Reading a nanobody's contacts on a GntR-family regulator, one mutation at a time

The residue that stands out at this site is a tryptophan on a helix of the target, a broad, greasy ring. Near it lie a proline and an isoleucine from a loop and a tyrosine from another helix, with several acidic residues around them. The target is YhcF, a DNA-binding transcriptional regulator of the GntR family from Staphylococcaceae, and the binder is a nanobody. Both sequences are numbered straight along the chain, not by an antibody scheme.

Target sequence: MSNLLNEKMPIYEQIRNWLADQIIDETLTEDDKIPSTNEIVTYFKVNHITVSKGVTELVDEGVLYKKRGVGMFVAEGAREKLLASRRQGFVENYLKPMLEEAKKLDLSESDIQKMIDKNGSESE
Starting nanobody: QVQLVESGGGSVQAGGSLRLSCAASGYTGSFFAMGWFRQAPGKEREGVAALNTYKGKTYYADSVKGRFTVSLDNAKNTVYLQMNSLKPEDTALYYCAAVIVPIRYPLPAQYMQYWGQGTQVTVSA

Modelled complex:
């Protein structure tokens, strides 16, 4: 298994998320061809069925579309769809866990706001 | 199997120029990106310049902007690094690297898939 993957979630889900992240950060944009299943298998060193499952989920969600015999491509509106989904989960997956840990560390809302101000100017 | 072979390294006086080449063989598809990394003794490997072979976008480390130019010859599967106005601080082992899947810039070394053996660049004061 690739050192780029972890054991905290199913491999197919990590592949799915890796592709989705490329679309969200605009490394891949509408009508770009995504890597073939074989290329993804080669890069991550995981089995073909696992990769296909991850890719197929994105096709089923309308994030990718298939051209038979050619490959798979980023669908129109894919980024917006992914962003909407990620924003829906943001509170449950990031905000609530952060606030719960903050309570364990006796951090107030004021303390958290100061941390945000101090660290929120980073850019990538 | 994929091989990346660097050439063009050598010794030069400060202010001089060198042109590095990296020929890729053993892969019939297109790389997503190719780039140059360098490592000075006792330091971590750092990205120097990279090129997206699909869209032609380039990246340069701040320390080399305006002095180095990365380019690609798709017909020869060869990436070049033109290094001008060289400084002693540019002394390092220069590696070519490539990847076949999308990776976000500045192309962290840990995500690169294929590596050359390196070519030494030495810049005298």
């Amino acid at each position: 298994m690739s050192n780029l993957l972890n054991e905290k979630m199913p491999i197919y889900e990590q592949i799915r998320n890796w592709l989705a992240d490329q679309i969200i950060d605009e490394t891949l944009t509408e009508d770009d061809k995504i890597p073939s299943t074989n290329e993804i298998v080669t890069y991550f060193k995981v089995n073909h069925i696992t990769v296909s499952k991850g890719v197929t989920e994105l096709v089923d969600e309308g994030v990718l579309y298939k051209k038979r015999g050619v490959g798979m491509f980023v669908a129109e509106g894919a980024r917006e769809k992914l962003l909407a989904s990620r924003r829906q989960g943001f509170v449950e997956n990031y905000l609530k866990p952060m606030l719960e840990e903050a309570k364990k560390l006796d951090l107030s809302e004021s303390d958290i706001q100061k941390m945000i101000d101090k660290n929120g100017s980073e850019s990538e | 199997q994929v091989q990346l072979v660097e050439s063009g390294g050598g010794s030069v006086q400060a202010g001089g120029s060198l042109r590095l080449s990296c020929a890729a063989s053993g892969y019939t598809g297109s790389f997503f990106a190719m780039g140059w990394f360098r490592q000075a003794p006792g330091k971590e490997r750092e990205g120097v310049a990279a090129l997206n072979t699909y869209k032609g976008k380039t990246y340069y480390a701040d320390s080399v902007k305006g002095r180095f130019t990365v380019s690609l010859d798709n017909a020869k599967n060869t990436v070049y690094l033109q290094m001008n106005s060289l400084k002693p601080e540019d002394t390092a082992l220069y590696y070519c690297a490539a990847v076949i899947v999308p990776i976000r810039y500045p192309l962290p070394a840990q995500y690169m898939q294929y590596w050359g053996q390196g070519t030494q660049v030495t810049v005298s004061a």

The structures here are computed models, and so are the effects on binding; none of it has been tested at the bench.

In the starting model, the tryptophan is W18. The binder's CDR3 does most of the work: V101 and P102 sit against W18 and P35, I100 against E39 and T42, V99 and Q113 against Y43, and Y111 against L4. Y111 also makes a hydrogen bond to Y43 through its backbone. CDR1 supplies Y27, hydrogen-bonded to E39. CDR2 supplies K55, which forms a salt bridge with D32 and a hydrogen bond to T29. Each trial below is compared with the best design so far, which I'll call the reference.

Trial 1 made two mutations, Y54→Q in CDR2 and R104→S in CDR3. With them, the hold of the binder on the target was predicted to tighten, and the pair became the new reference. Y54 had hydrogen-bonded to D32 and lain against it, while Q54 had no steady contact. R104 had only rested against D25; S104 hydrogen-bonded to D25 and T27. A small polar side chain may simply suit that spot, though the two mutations weren't separated.

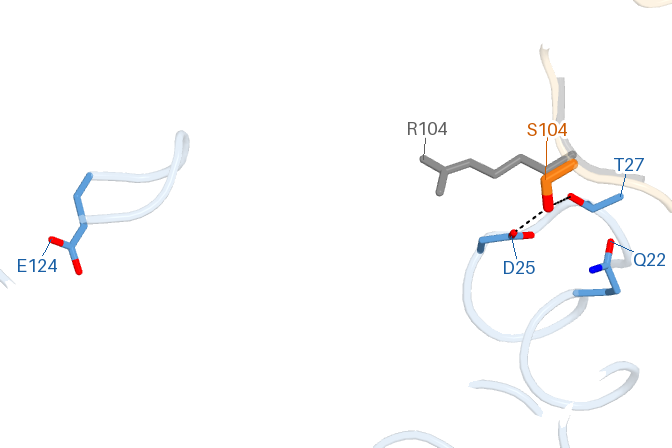
R104→S with the old side chain in gray, the new one in orange and target residues Q22, D25, T27 and E124 in blue. In every panel, a dashed line is a polar contact in that particular model; the text follows the consensus of the predictions, so the two can differ.

Trial 2 combined F32→Y in CDR1 with S104→D in CDR3. There was reason to expect weaker binding to the target, so the reference stayed. F32 had made only a slight contact with T27, and Y32 made no steady one. D104 kept a hydrogen bond to T27 but put a negative charge close to the target's own D25. Repulsion between the two acids is a likely cost.

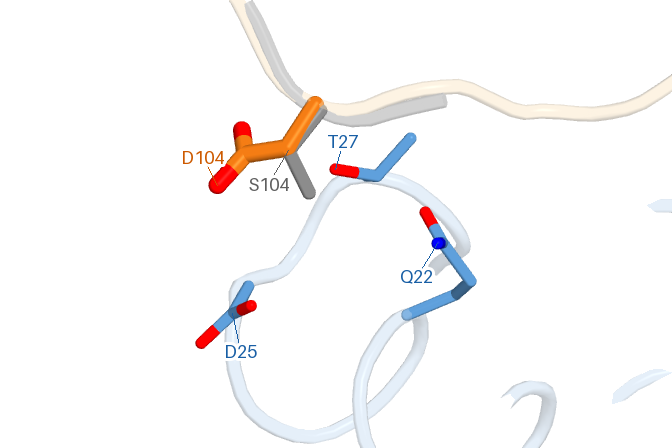
S104→D beside target residues Q22, D25 and T27.

Trial 3 paired N52→A in CDR2 with V99→N in CDR3. The double variant was thought to leave this binder better able to bind the target, and it became the reference. Residue 52 touched nothing before or after. N99 had a lighter contact with Y43 than V99 did, and P102 lost W18. Elsewhere, F32 settled against I34 and P35, and Q54 against D32. Those new contacts may outweigh the losses, but which mutation brought them is unclear.

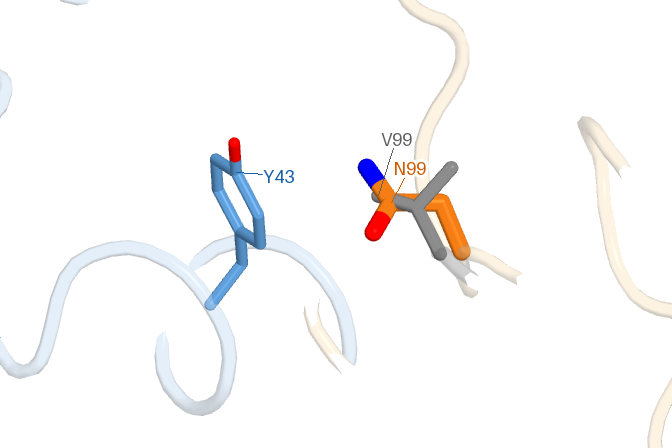
V99→N beside target residue Y43.

Trial 4 tried P102→F and Y111→E, both in CDR3. Together they were predicted to weaken binding badly, and they were dropped. P102 had been nestled against Q22, L28 and P35; F102 lay against T27 instead. E111 kept its predecessor's contact with L4 and the backbone hydrogen bond to Y43. The large ring probably doesn't fit where the compact proline did, though a charge beside greasy L4 could also have hurt.

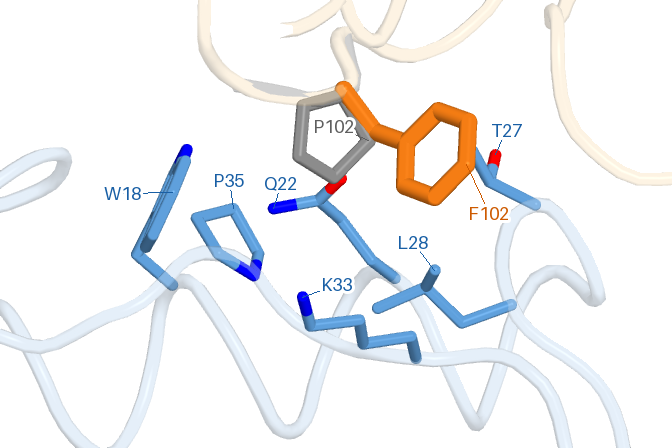
P102→F beside target residues W18, Q22, T27, L28, K33 and P35.

Trial 5 took the same proline alone, P102→G. Logged result: predicted affinity for the target worsened by a large margin, and the reference stayed. Glycine has no side chain to fill the space, and only faint contacts with W18, Q22 and P35 were left. I100 also came away from E39 and T42, and F32 swapped I34 for L28. K57 gained a hydrogen bond to the backbone of D25 and a contact with E26, apparently too little to compensate. As the only mutation, this one points directly at the proline.

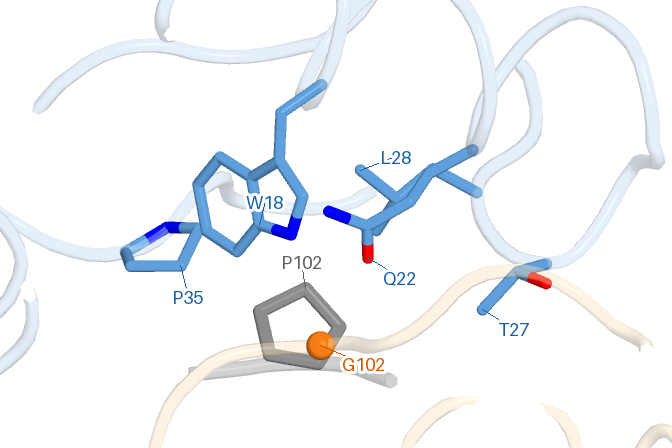
P102→G beside target residues W18, Q22, T27, L28 and P35.

Trial 6 put back two starting residues, Q54→Y and S104→R. One would expect this variant to bind the target more weakly than the reference, which was kept. Y54 reached the backbone of T27 and touched L28 and D32, but Q54's hydrogen bond to the backbone of K33 was gone. R104 now formed a salt bridge with D25, yet K55 lost its contact against D32 and its hydrogen bond to the backbone of E30. Pinning down a long, flexible arginine may cost more than its salt bridge returns.

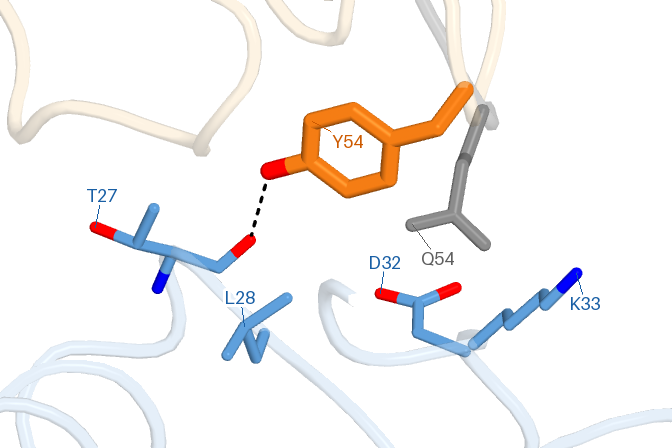
Q54→Y beside target residues T27, L28, D32 and K33.

Trial 7 made P108→A and Q113→L in CDR3. With this pair, the hold of the binder on the target was predicted to tighten, and it became the reference. Residue 108 had no steady contact either way. Residue 113 stayed against Y43, but leucine is greasier than glutamine and probably better company for an aromatic ring. N99 also came into fuller contact with Y43. The credit can't be divided between the two mutations.

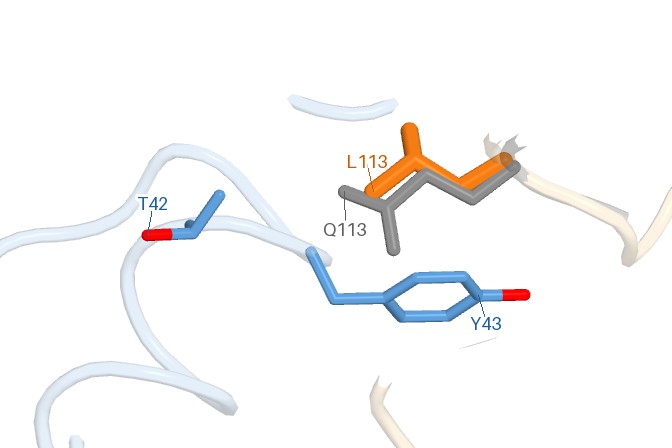
Q113→L beside target residues T42 and Y43.

Trial 8 was a single mutation, N99→I. There was reason to expect that it made binding to the target weaker, and it was not kept. I99 still lay against Y43, I100 joined it there, and P102 regained W18. Against that, F32 lost I34 and P35, and S104 lost its hydrogen bond to D25. The bulkier, greasy side chain may have shifted the loop at the expense of those contacts.

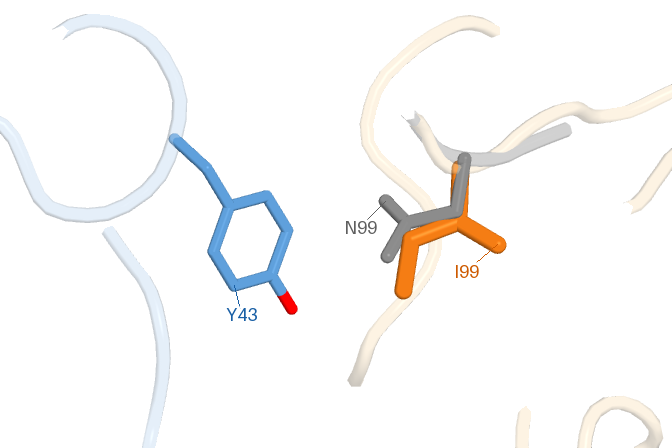
N99→I beside target residue Y43.

Trial 9 tried N99→L. This variant, too, was thought to leave the binder less able to bind the target, so the reference stood. The contacts changed just as they had with isoleucine: Y43 kept, W18 regained by P102, and the same losses at F32 and S104. Greasy bulk itself, whatever its branching, seems the likelier problem.

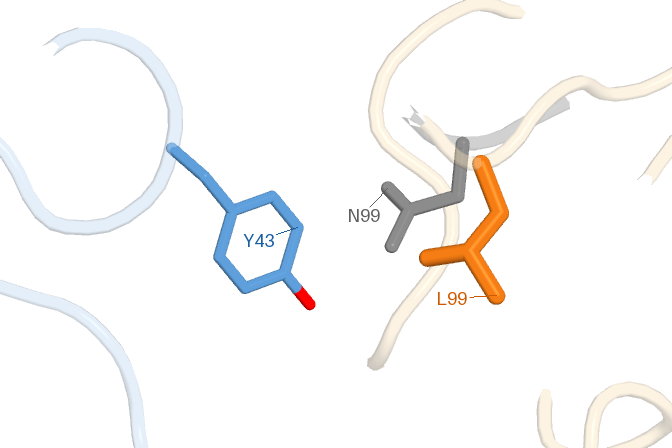
N99→L beside target residue Y43.

Trial 10 combined N99→D with Y111→F. The pair was predicted to weaken binding severely and was dropped. D99 still met Y43, and F111 kept both L4 and the backbone hydrogen bond to Y43. The recorded loss was at Q54, which let go of D32 and K33. Aspartate is close to asparagine in size, so its negative charge is a suspect, but the contacts don't settle which mutation did the damage.

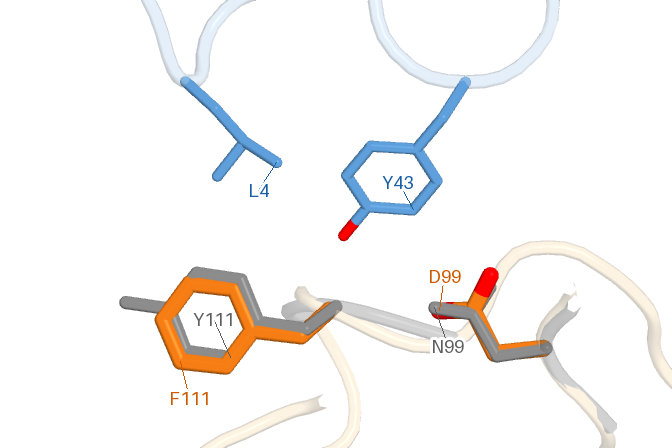
N99→D and Y111→F beside target residues L4 and Y43.

Trial 11 was N99→S. Logged result: predicted affinity for the target was maintained, near enough, and the reference was left as it was. S99 made a much lighter contact with Y43 than N99 had. Since little changed in the prediction, the contact with Y43 at this position probably matters less than having a small, uncharged polar side chain there.

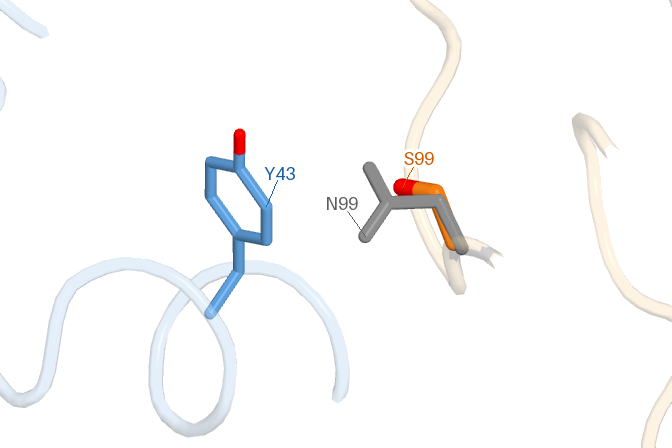
N99→S beside target residue Y43.

Trial 12 joined Y27→F in CDR1 with L113→E in CDR3. One would expect this variant to bind the target more weakly than the reference, which stayed. F27 has no hydroxyl, and the hydrogen bond to E39 disappeared. E113 still lay against Y43, but a charged side chain is a poorer partner for that ring than leucine. Either change could be responsible.

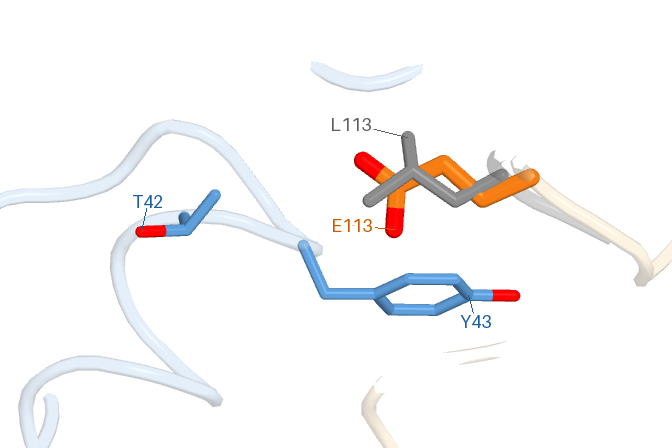
L113→E beside target residues T42 and Y43.

Trial 13 tried F32→I in CDR1 and V101→I in CDR3. With both, the hold of the binder on the target was predicted to loosen greatly, and neither was kept. I101 held on to W18, P35 and Y43 and even added F44. I32, however, lost I34 and P35, while K55 came off D32 and N99 off Y43. The smaller, non-aromatic side chain at 32 looks the likelier culprit, though the pair wasn't split.

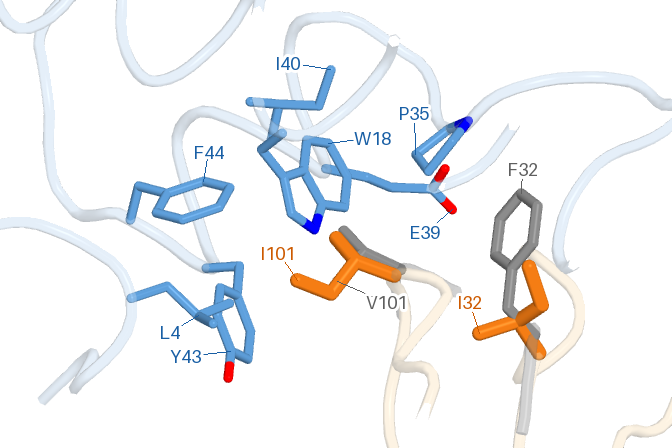
F32→I and V101→I beside target residues L4, W18, P35, E39, I40, Y43 and F44.

Trial 14 made S104→H and Y114→Q in CDR3. There was reason to expect much weaker binding to the target, and the reference stayed. On paper H104 looked good: it kept the hydrogen bonds to D25 and T27 and lay against D25 as well. Q114 lost only a slight contact with T42. These contacts don't explain so large a drop.

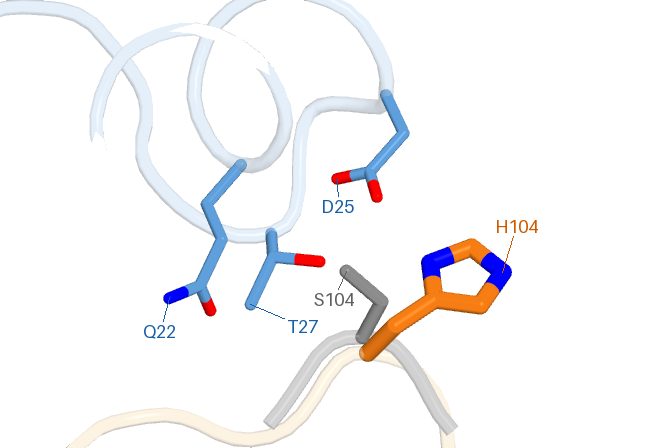
S104→H beside target residues Q22, D25 and T27.

Trial 15 combined Q54→R with S104→N. The variant was thought to leave this binder less able to bind the target and was not kept. R54 had only a faint contact with K33, having lost D32 and the hydrogen bond to K33's backbone; two positive charges there probably repel. N104 kept D25 but lost T27, and K55 came off D32. P102 did regain W18. The two mutations can't be told apart here.

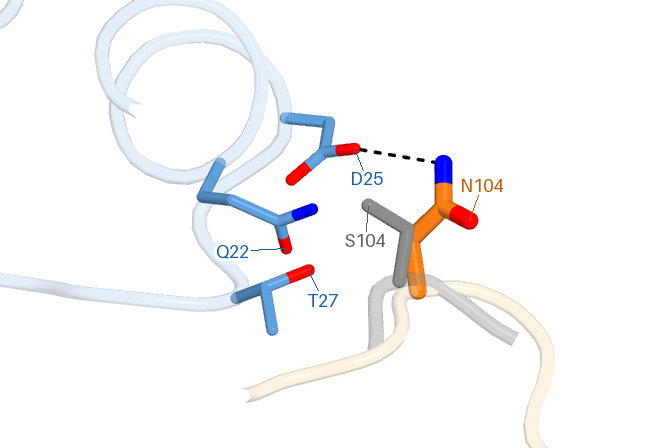
S104→N beside target residues Q22, D25 and T27.

Trial 16 made S30→V in CDR1 and Q110→K in CDR3. Together they were predicted to have almost no effect on binding, and the reference was left alone. Residue 30 grazed E39 before and after, and residue 110 touched nothing in either form. Both probably sit too far out to matter much.

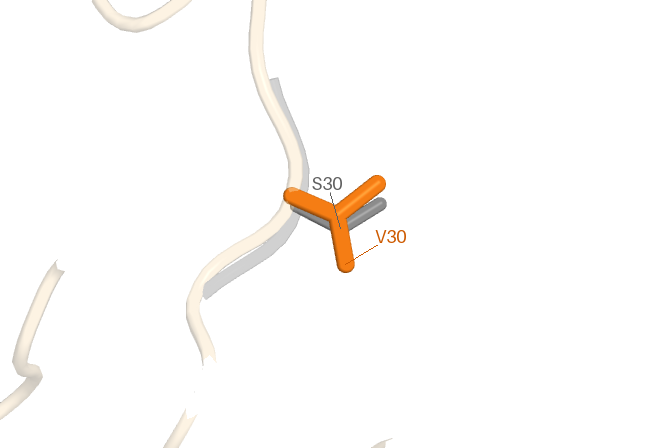
S30→V, with no target residue close enough to be drawn.

Trial 17 was a single CDR3 mutation, M112→W. Logged result: predicted affinity for the target improved, and W112 was carried into the reference. Neither side chain had a steady contact with the target, and P102 even lost Q22. The contacts therefore don't explain the gain; the large aromatic ring might help steady CDR3 from within, but that is a guess.

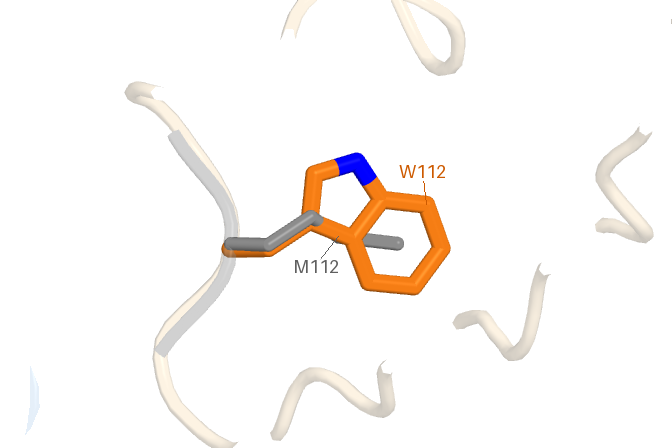
M112→W, with no target residue close enough to be drawn.

Trial 18 tried Y27→R in CDR1. One would expect this variant to bind the target about as tightly as the reference, which was retained. Y27 had hydrogen-bonded to E39 and lain against it; R27 replaced that with a salt bridge. Opposite charges attract, so arginine is a reasonable substitute for the tyrosine's contacts.

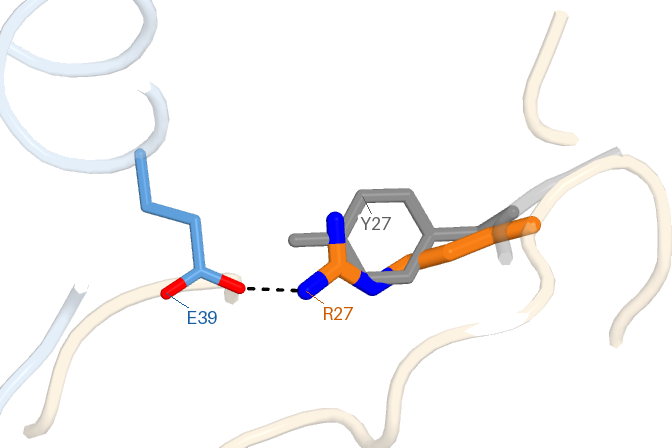
Y27→R beside target residue E39.

The best design overall is therefore the reference from trial 17. It carries N52→A, Y54→Q, V99→N, R104→S, P108→A, M112→W and Q113→L, and is predicted to bind far better than the start.

Final nanobody: QVQLVESGGGSVQAGGSLRLSCAASGYTGSFFAMGWFRQAPGKEREGVAALATQKGKTYYADSVKGRFTVSLDNAKNTVYLQMNSLKPEDTALYYCAANIVPISYPLAAQYWLYWGQGTQVTVSA

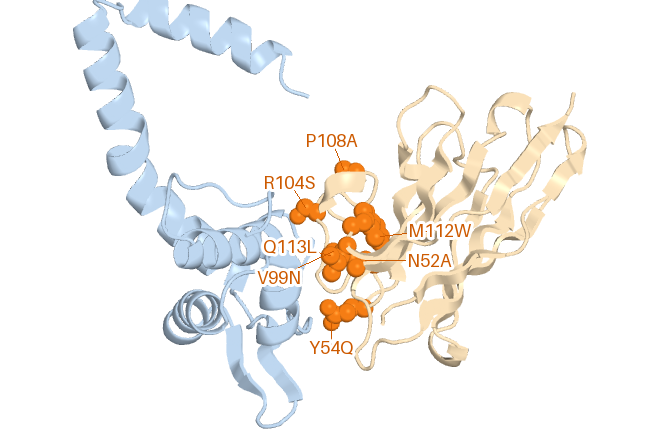
The whole final complex, with the target in pale blue, the binder in pale orange and the side chains that differ from the start as orange spheres.

So what does this target want from a binder? The predictions favor a compact, greasy CDR3 centre: V101 against W18, P35 and Y43, and P102 against L28 and P35. The proline is the clearest case, since glycine alone was costly and phenylalanine did badly in a pair. I100, against E39 and T42, was never varied.

At 32, phenylalanine is favored beside I34 and P35; tyrosine and isoleucine both came out worse, each with a partner mutation. At 113, leucine looks better against Y43 than glutamine or glutamate, with the same caveat. At 99, a small, uncharged polar residue is favored: asparagine and serine came out about level, while isoleucine and leucine were worse on their own.

Around the acidic residues, matching matters more than adding charge. Position 104 favors serine, able to hydrogen-bond to D25 and T27; aspartate, arginine, histidine and asparagine all came out worse, though always in pairs. Position 54 favors glutamine near D32 and K33 over tyrosine or arginine, again only in pairs. K55 was never mutated, but its salt bridge with D32 looks worth keeping. Facing E39, position 27 accepts tyrosine or arginine, while phenylalanine, which lost the hydrogen bond, is doubtful.

What to avoid, then, is negative charge near D25, bulk or emptiness at 102, and greasy side chains at 99. And W112 is a reminder that a residue can help in the predictions without touching the target at all.